Interviewer: The target is a type II toxin-antitoxin system HicB family antitoxin from Cytophagales.

Target sequence: MRPTLKASGNIQSGGNQANFENIPIFVLQEGNAIIYYSPVFDLSGYGNTENEARESLKVAIEEFFRYTMNKKTLEAELSRLGWTKLKRKKKFVQLAMTDMIKNHAYLSEIINEYDFRKQTMPVAIPA

Starting nanobody: QVQLQESGGGLVQPGGSLRLSCAASGTTFRLAPMGWYRQAPGKERELVASIMGLRRTEYAESVEGRFTISRDNVKNTLYLQMNSLKPEDTAMYYCRDEHSNSWGQGTQVTVSS

Structure prediction before any mutation:
């Protein structure tokens, strides 16, 4: 039996505001550095402490949203990353980790090579 | 301590190609965000290309479609393949570890007709 893990979020204000929750994060070590990797965005942060790595990842995610909002490509990019848009609700959801690994074969290679912990984080992008 | 060493720059004619390499030491960087920057004389250093996860890449508009960033995690090396080079690509090119704010020494690319 697998746990149900659902990252979700919405996009508002004509595509200029976003609020996402339960963003999955793998916390791992590479050499002397700590890496926060989020597979649902395929983004990483890096730091000498967990706080630094978490903040680094948060900045990367914020830049992803700003970039894709400015180019009007956010929904297409979320779809490529495996997010599903729920009709009528203007809400995006991501599948459980097991299903994400099926959709992202390269992810299983990295996961198999690291000792890792799991966390989550919210992301808010104001208009 | 991350140390970065660029190589592969040189003089090339317009339309030509070069492949830049950035050897990293002092860390394994399979998932680390990395980037290539360039600085032409009298201009600010600008981002050219970045790799931010396993496969997520971004490019400056001026190089999109012509340049490709990649990394080889076995060799611990970041690459920039530069095709269809133009005189405006002339600059010193720098590799950067985005977290540690570590820079390489740079490698000169000169595109001259």
């Amino acid at each position: 039996m697998r746990p149900t893990l659902k990252a979700s979020g919405n996009i508002q204000s004509g595509g200029n505001q976003a609020n996402f929750e339960n963003i999955p994060i793998f916390v791992l070590q590479e050499g002397n550095a700590i890496i926060y990797y989020s597979p649902v965005f395929d983004l990483s942060g890096y730091g000498n402490t967990e706080n630094e790595a978490r903040e680094s990842l948060k900045v990367a995610i914020e830049e992803f949203f700003r970039y894709t909002m400015n180019k009007k490509t956010l929904e297409a990019e979320l779809s490529r990353l495996g997010w599903t848009k729920l009709k009528r609700k203007k809400k995006f959801v991501q599948l459980a980790m097991t299903d994400m690994i099926k959709n992202h074969a390269y992810l299983s290679e990295i996961i198999n090579e690291y000792d890792f912990r799991k966390q989550t984080m919210p992301v808010a992008i104001p208009a | 301590q991350v140390q970065l060493q660029e190589s592969g720059g040189g003089l090339v004619q317009p339309g030509g190609s070069l492949r830049l390499s950035c050897a990293a030491s002092g860390t394994t960087f399979r998932l680390a965000p990395m980037g290539w920057y360039r600085q032409a004389p009298g201009k600010e250093r600008e981002l050219v290309a970045s790799i931010m996860g396993l496969r997520r890449t971004e490019y400056a508009e001026s190089v999109e479609g012509r340049f490709t960033i990649s990394r080889d995690n076995v060799k611990n090396t970041l690459y920039l393949q530069m095709n269809s080079l133009k005189p405006e690509d002339t600059a010193m090119y720098y590799c950067r570890d985005e977290h540690s704010n570590s820079w390489g020494q740079g490698t000169q690319v000169t595109v001259s007709s």

Designer: The structures are predictions, and every statement about binding is inferred from them, not measured.

Interviewer: Numbering each chain sequentially, the first design is p.His99Phe, in the binder's CDR3. What does it do?

Designer: His99 rests against the target's Tyr46 and Gly47. With the swap, predicted affinity is about the same. Phe99 keeps Tyr46 and trades Gly47 for Ala33, while the binder's Arg30 loses its backbone hydrogen bond to the target's Glu30. The parent sequence, meaning the best so far, stays unchanged.

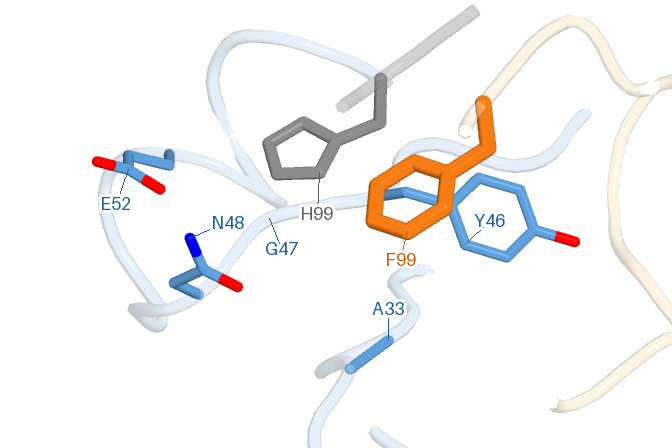
The p.His99Phe swap near target Ala33, Tyr46 and Gly47, with the old side chain gray, the new one orange and target residues blue. Dashes in these pictures mark polar contacts in a single prediction; the text counts only contacts that most of the models share.

Interviewer: What about p.Arg30Tyr, in CDR1?

Designer: Besides that backbone bond, Arg30 forms a salt bridge with the target's Glu113. Predicted binding is far weaker, and the binder has no reliable placement. Tyrosine carries no positive charge, so losing the salt bridge is a likely cause.

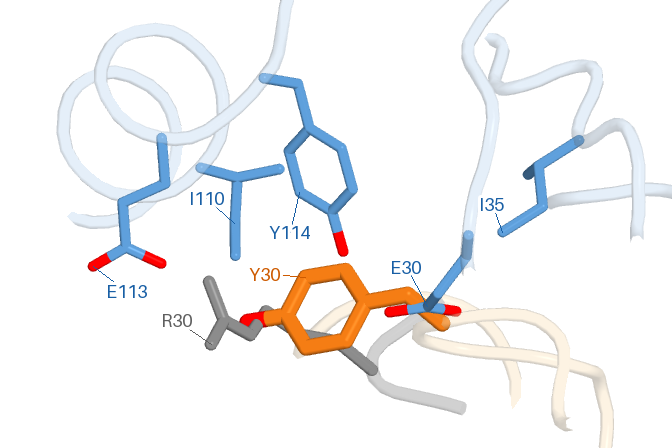
The p.Arg30Tyr swap with target Glu30, Glu113 and Tyr114.

Interviewer: And p.Arg30Gly, p.Leu31Ile and p.Gly53Arg together?

Designer: Arg30 pairs with Glu113, as before. Leu31 lies against the target's Ile35, Tyr37 and Ile110, with a backbone hydrogen bond to Ser44. Gly53, in CDR2, just grazes target Tyr37 and residues 42 to 44. Predicted affinity is lower, with no trustworthy pose. Lost charge, altered branching or added bulk could each be responsible.

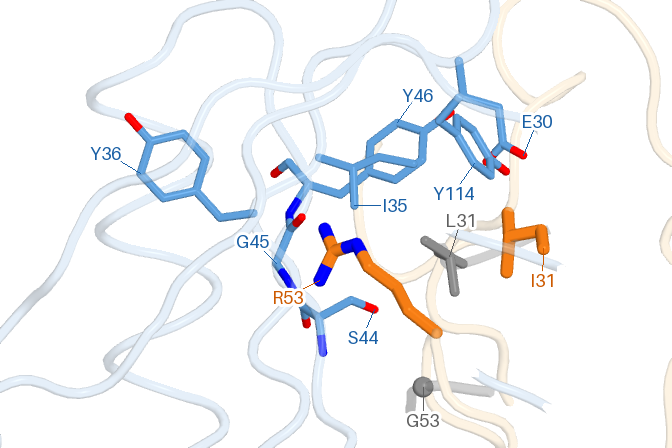
The p.Leu31Ile and p.Gly53Arg swaps with target Ile35, Ser44 and Tyr46.

Interviewer: What happens with p.Gly53Glu alone?

Designer: The glycine sits close to the target strand carrying Asp42, Leu43 and Ser44. The swap gives weaker predicted binding and an uncertain pose. There may be no room for a side chain, and an acid near Asp42 could add repulsion.

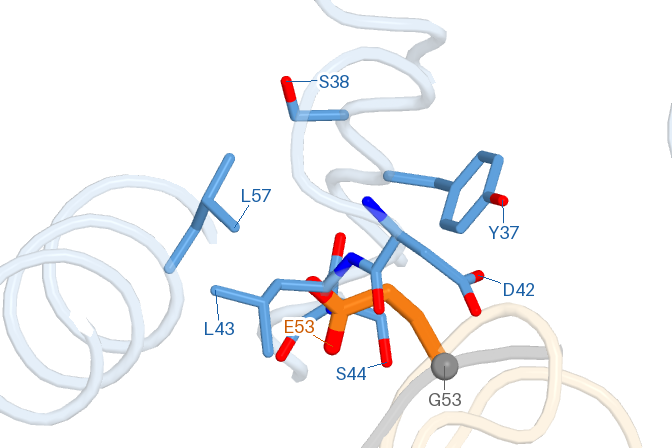
The p.Gly53Glu swap with target Tyr37, Asp42, Leu43 and Ser44.

Interviewer: How does CDR2 take p.Gly53His, p.Arg56Asn and p.Tyr59Asp?

Designer: Gly53 only skims that strand, and Tyr59 brushes the target's Tyr67. Arg56 contacts target Asp42, Leu43 and Phe64, with a backbone hydrogen bond to Asp42 and a salt bridge to Glu77, though it lies near the like-charged Arg80. Predicted affinity is lower, and no dependable complex emerges. Replacing Gly53 is again a suspect, but the swaps can't be separated.

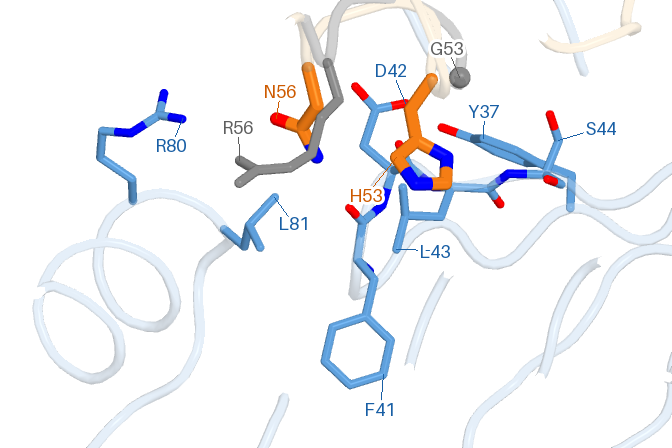
The p.Gly53His and p.Arg56Asn swaps with target Asp42, Leu43 and Arg80.

Interviewer: Back in CDR1, what about p.Leu31Pro?

Designer: Leu31 fills the hydrophobic patch of target Ile35, Tyr37 and Ile110 and bonds to Ser44. Proline makes predicted binding weaker and leaves the pose unresolved. It has less reach, restricts the backbone and lacks an amide hydrogen, any of which could disturb the fit.

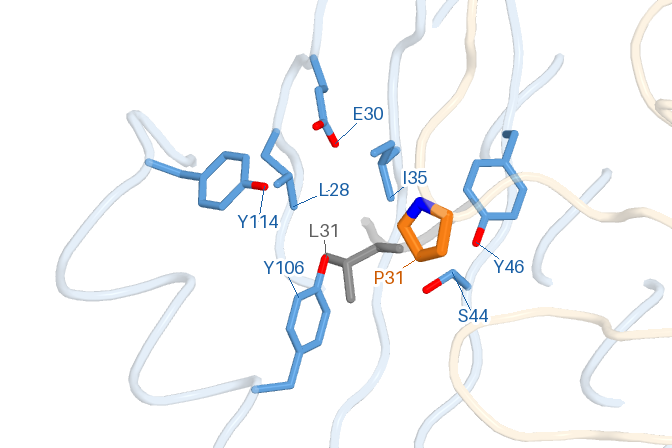
The p.Leu31Pro swap with target Leu28, Ile35 and Ser44.

Interviewer: And p.Leu31Phe?

Designer: This replaces the same leucine on the same patch, and predicted affinity is essentially unchanged. The ring also reaches target Leu28, Tyr46 and Tyr114, and the backbone bond moves from Ser44 to Tyr46. Losses elsewhere may offset this: the binder's Arg30, Arg56 and His99 give up contacts with Glu30, Leu43 and Gly47, respectively. The parent sequence keeps leucine.

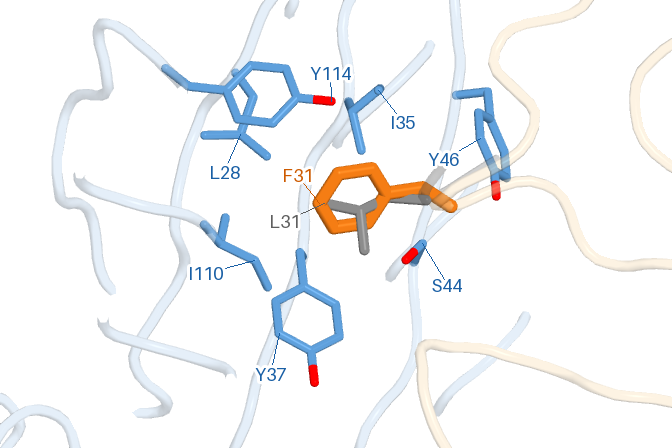
The p.Leu31Phe swap with target Leu28, Ile35, Tyr37, Ile110 and Tyr114.

Interviewer: What does p.Pro33Leu do?

Designer: Pro33, in CDR1, leans on the target's Tyr46. Predicted binding comes out weaker, without a credible pose. Proline may hold the loop in shape, or leucine may be too large there.

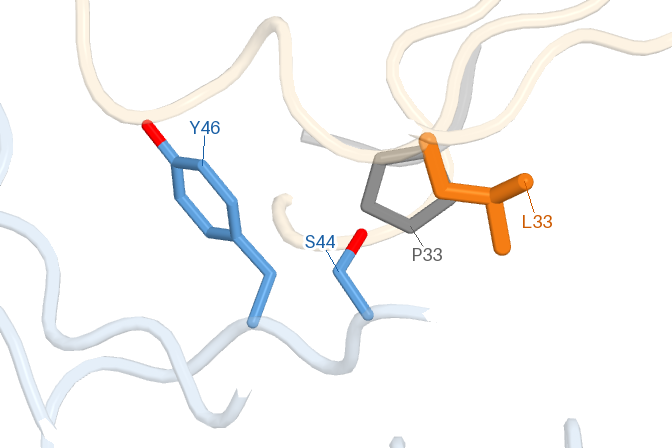
The p.Pro33Leu swap with target Ser44 and Tyr46.

Interviewer: How about p.Glu58Tyr, in CDR2?

Designer: Glu58 makes only glancing contact with the target's Tyr67. Predicted affinity is lower, and the binder's placement is uncertain. So slight a contact doesn't explain the result.

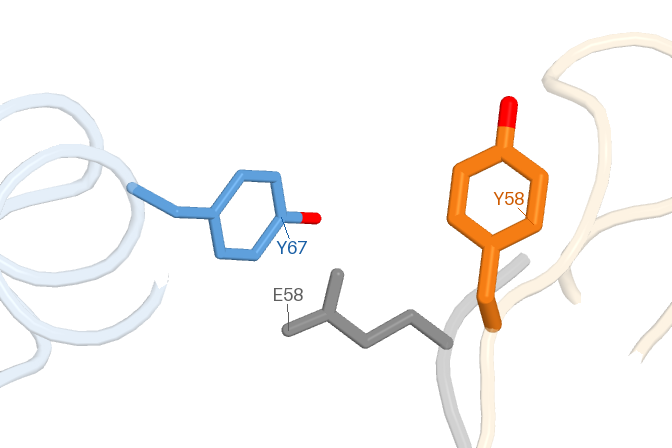
The p.Glu58Tyr swap with target Tyr67.

Interviewer: What comes of combining p.Leu31Phe, p.Arg55Tyr and p.Arg56Asn?

Designer: Leu31 occupies the hydrophobic patch. Both arginines make backbone hydrogen bonds to the target's Asp42, with Arg55 lying on Tyr106 and Arg56 paired with Glu77 near Arg80. Predicted binding is stronger, and this becomes the parent sequence.

Phe31 adds target Leu28 to the patch contacts. Tyr55 and Asn56 keep the bonds to Asp42, lie against Leu81, and hydrogen-bond to the target backbone at Pro39 and Phe41, respectively. Those bonds and the removal of positive charge near Arg80 may outweigh the lost salt bridge. Phe31 alone made little difference, which points toward the CDR2 pair or the combination.

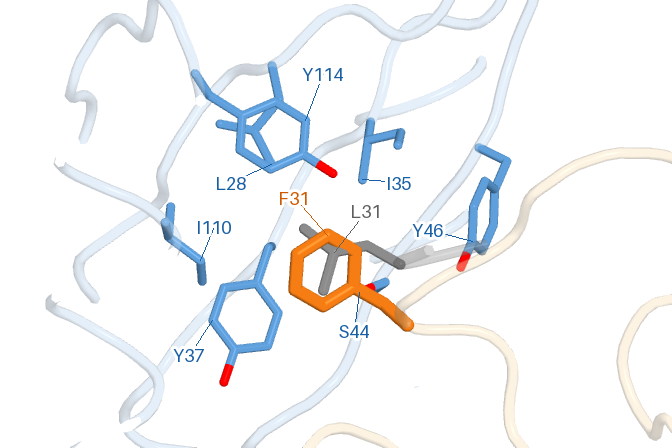
The p.Leu31Phe swap with target Leu28, Ile35, Tyr37 and Ile110.

Interviewer: From that parent sequence, what about p.Tyr55Phe?

Designer: Tyr55 bonds to the backbone of target Pro39 and contacts Asp42 and Leu81. Without its hydroxyl, predicted affinity holds about level. Phe55 loses the Pro39 bond but touches Asp42, Leu81, Met100 and His104, and the binder's Arg30 gains a salt bridge to Glu30. The hydroxyl seems dispensable, though the parent sequence retains it.

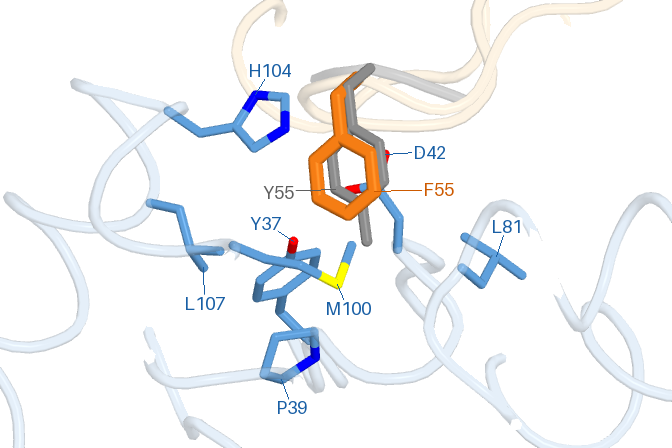
The p.Tyr55Phe swap with target Pro39, Leu81, Met100 and His104.

Interviewer: And p.His99Phe in this background?

Designer: Here His99 touches only the target's Tyr46. Predicted affinity is higher, so Phe99 joins the parent sequence. It spreads across target Ile35, Ser44, Gly45 and Tyr46, although the binder's Ala32 loses a backbone bond to Tyr46. The nonpolar ring probably covers this surface better. Since the same swap was neutral earlier, its value appears to depend on the surrounding sequence.

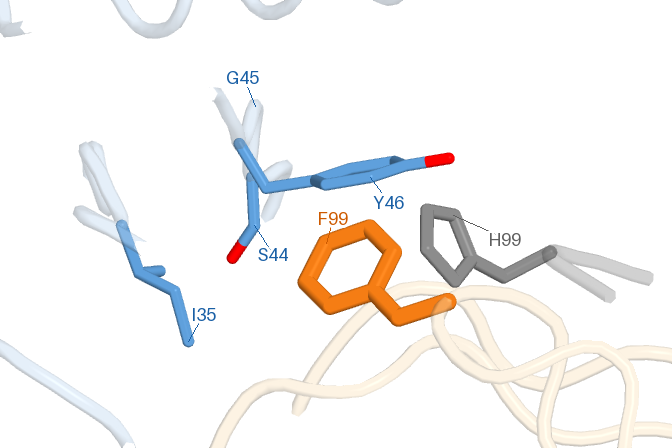
The p.His99Phe swap with target Ile35, Ser44, Gly45 and Tyr46.

Interviewer: What does p.Gly53His do on its own?

Designer: Gly53 now just brushes the target's Asp42. Predicted binding is much weaker. The binder adopts a different pose, with His53 against target Leu43 and Ala60, which suggests that the original arrangement cannot accommodate the ring.

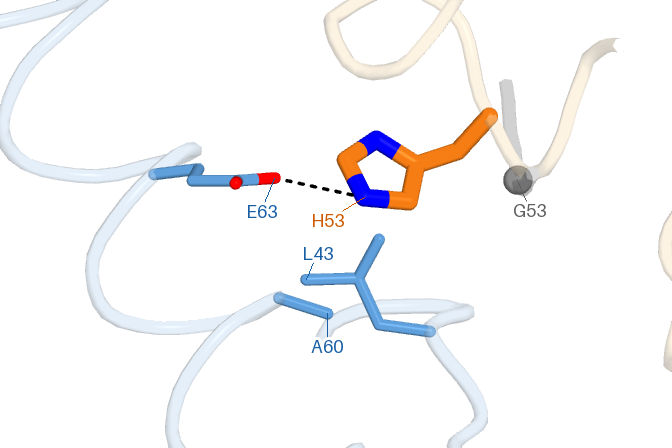
The p.Gly53His swap with target Leu43, Ala60 and Glu63.

Interviewer: How about p.Thr28Ile, p.Phe31Leu and p.Tyr55Arg?

Designer: Thr28, in CDR1, hardly meets the target's Glu30. Phe31 covers target Leu28, Ile35, Tyr37 and Ile110, while Tyr55 bonds to Pro39 and contacts Asp42, Leu81, Met100 and His104. Together the swaps give lower predicted affinity.

Ile28 gains contact with target Glu30 and Tyr114, but Leu31 lets go of Leu28 and Ile35. Arg55 turns to Tyr106, leaving Pro39 and the Leu81 surface. Losing the rings' coverage is a plausible cost, though no single swap can be blamed.

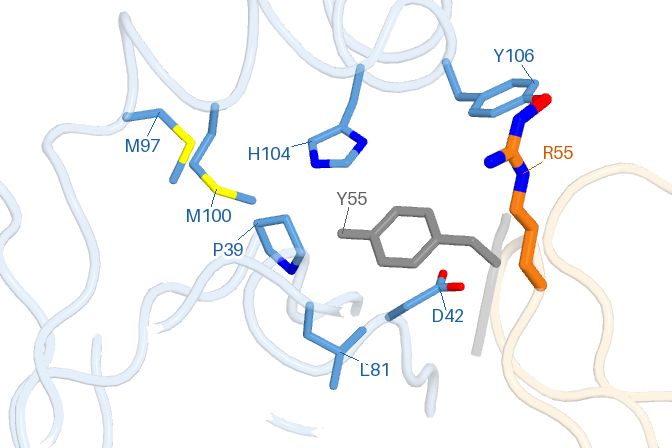
The p.Tyr55Arg swap with target Pro39, Asp42, Leu81 and Tyr106.

Interviewer: And p.Phe31Tyr?

Designer: Phe31 sits among the target's Leu28, Ile35, Tyr37 and Ile110. Adding a hydroxyl makes predicted binding far weaker. The pose shifts, Tyr31 loses Leu28 and Ile35, and the binder's Tyr55 loses Pro39 and Leu81. New contacts, including a salt bridge from Arg30 to target Glu109, don't compensate. The patch probably has no comfortable place for a polar tip.

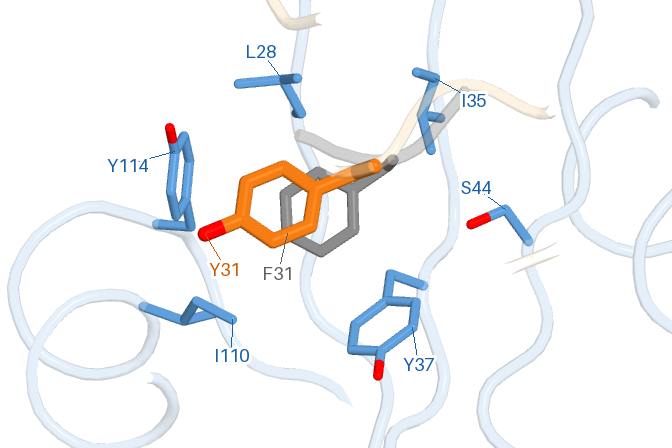
The p.Phe31Tyr swap with target Leu28, Ile35, Tyr37 and Ile110.

Interviewer: What happens with p.Tyr55Phe, p.Asn56Gly and p.Phe99Tyr?

Designer: Tyr55 and Asn56 bond to the target backbone at Pro39 and Phe41, and Phe99 lies over Ile35 and residues 44 to 46. Predicted affinity is much lower, with no convincing pose. Phe55 was tolerated in an earlier parent sequence, so suspicion falls more on losing the asparagine's hydrogen bond or adding a hydroxyl at 99. Neither is isolated.

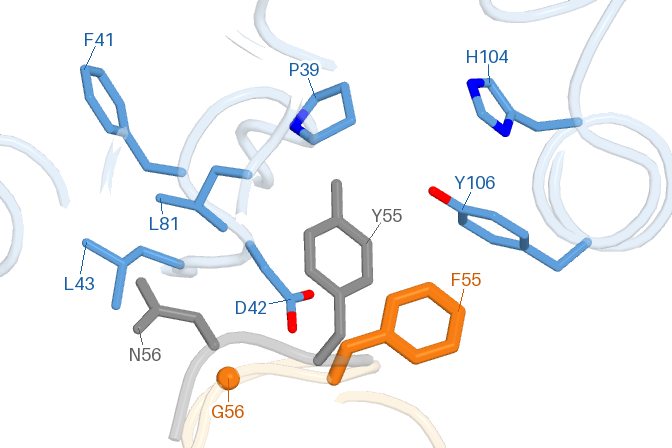
The p.Tyr55Phe and p.Asn56Gly swaps with target Pro39, Phe41, Asp42 and Leu81.

Interviewer: What about p.Gly53Asn?

Designer: Again the glycine only grazes the target's Asp42, and predicted binding is far weaker with the swap. Asn53 contacts target Leu43 and bonds to the Ser44 backbone, but in a different pose. Every replacement tried here accompanies a loss, so the site likely needs glycine's small size or backbone freedom.

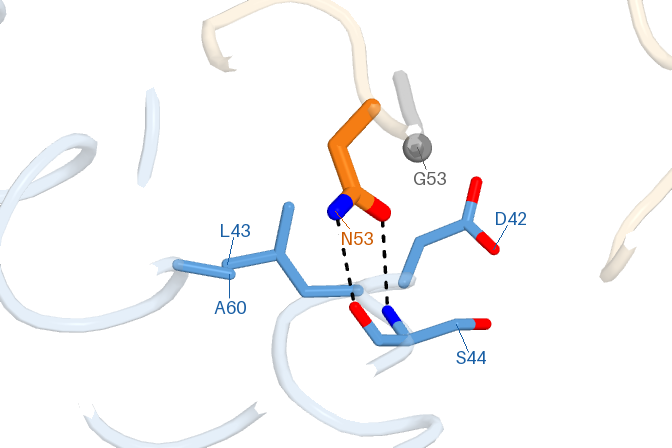
The p.Gly53Asn swap with target Asp42, Leu43, Ser44 and Ala60.

Interviewer: And its neighbour, p.Leu54Phe?

Designer: Leu54 rests on the target's Tyr106 and Leu107, with a backbone hydrogen bond to Asp42. Predicted affinity is higher, and the swap is carried forward. Phe54 keeps that bond and Tyr106, leaves Leu107, and reaches Tyr37, Asp42 and Ile110. The binder's Phe31 also gains target Tyr114, although Arg30 loses a hydrogen bond to it. The larger ring probably fills the space between the target's strand and helix more fully.

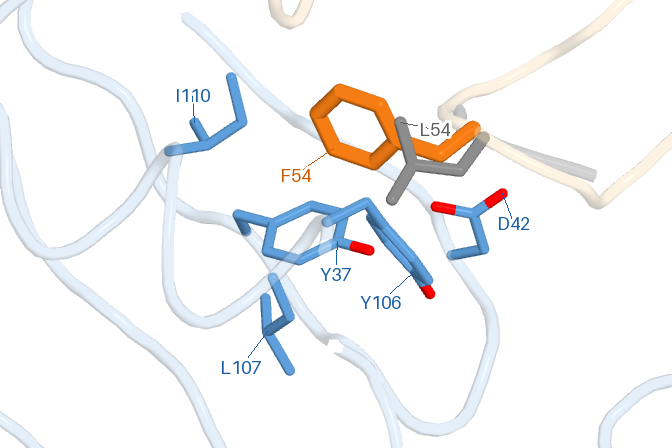
The p.Leu54Phe swap with target Tyr37, Asp42, Tyr106 and Ile110.

Interviewer: Which design is best overall?

Designer: That one, carrying p.Leu31Phe, p.Leu54Phe, p.Arg55Tyr, p.Arg56Asn and p.His99Phe. Its predicted binding is far stronger than the starting nanobody's, and its interface is modelled with confidence.

Final sequence: QVQLQESGGGLVQPGGSLRLSCAASGTTFRFAPMGWYRQAPGKERELVASIMGFYNTEYAESVEGRFTISRDNVKNTLYLQMNSLKPEDTAMYYCRDEFSNSWGQGTQVTVSS

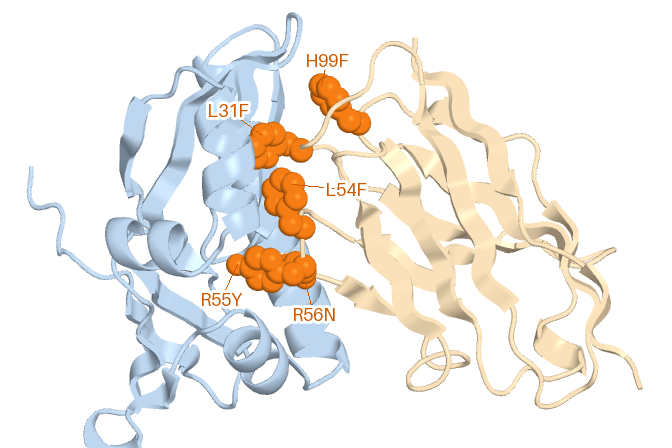
The whole final complex, with the target pale blue, the binder pale orange and side chains that differ from the start as orange spheres.

Interviewer: What does this target want from a binder?

Designer: The predictions favor nonpolar rings on its hydrophobic surfaces. Binder Phe31 and Phe54 share the patch around target Tyr37 and Ile110, and Phe99 lies on Tyr46, though its benefit depends on context. In CDR2, they favor backbone hydrogen bonds from positions 54 to 56 to target Asp42, an aromatic ring at 55 beside Leu81, and, in that company, asparagine at 56 bonding to the Phe41 backbone. Binder Arg30 supplies a positive charge for target Glu113, and framework Glu64 pairs with Lys71, although that pair is untested.

They disfavor any side chain tried at binder position 53, proline or tyrosine at 31, and the replacements tried for Arg30, Pro33 and Glu58. Added bulk is predicted to help where it extends existing packing while preserving the pose and the backbone bonds to Asp42.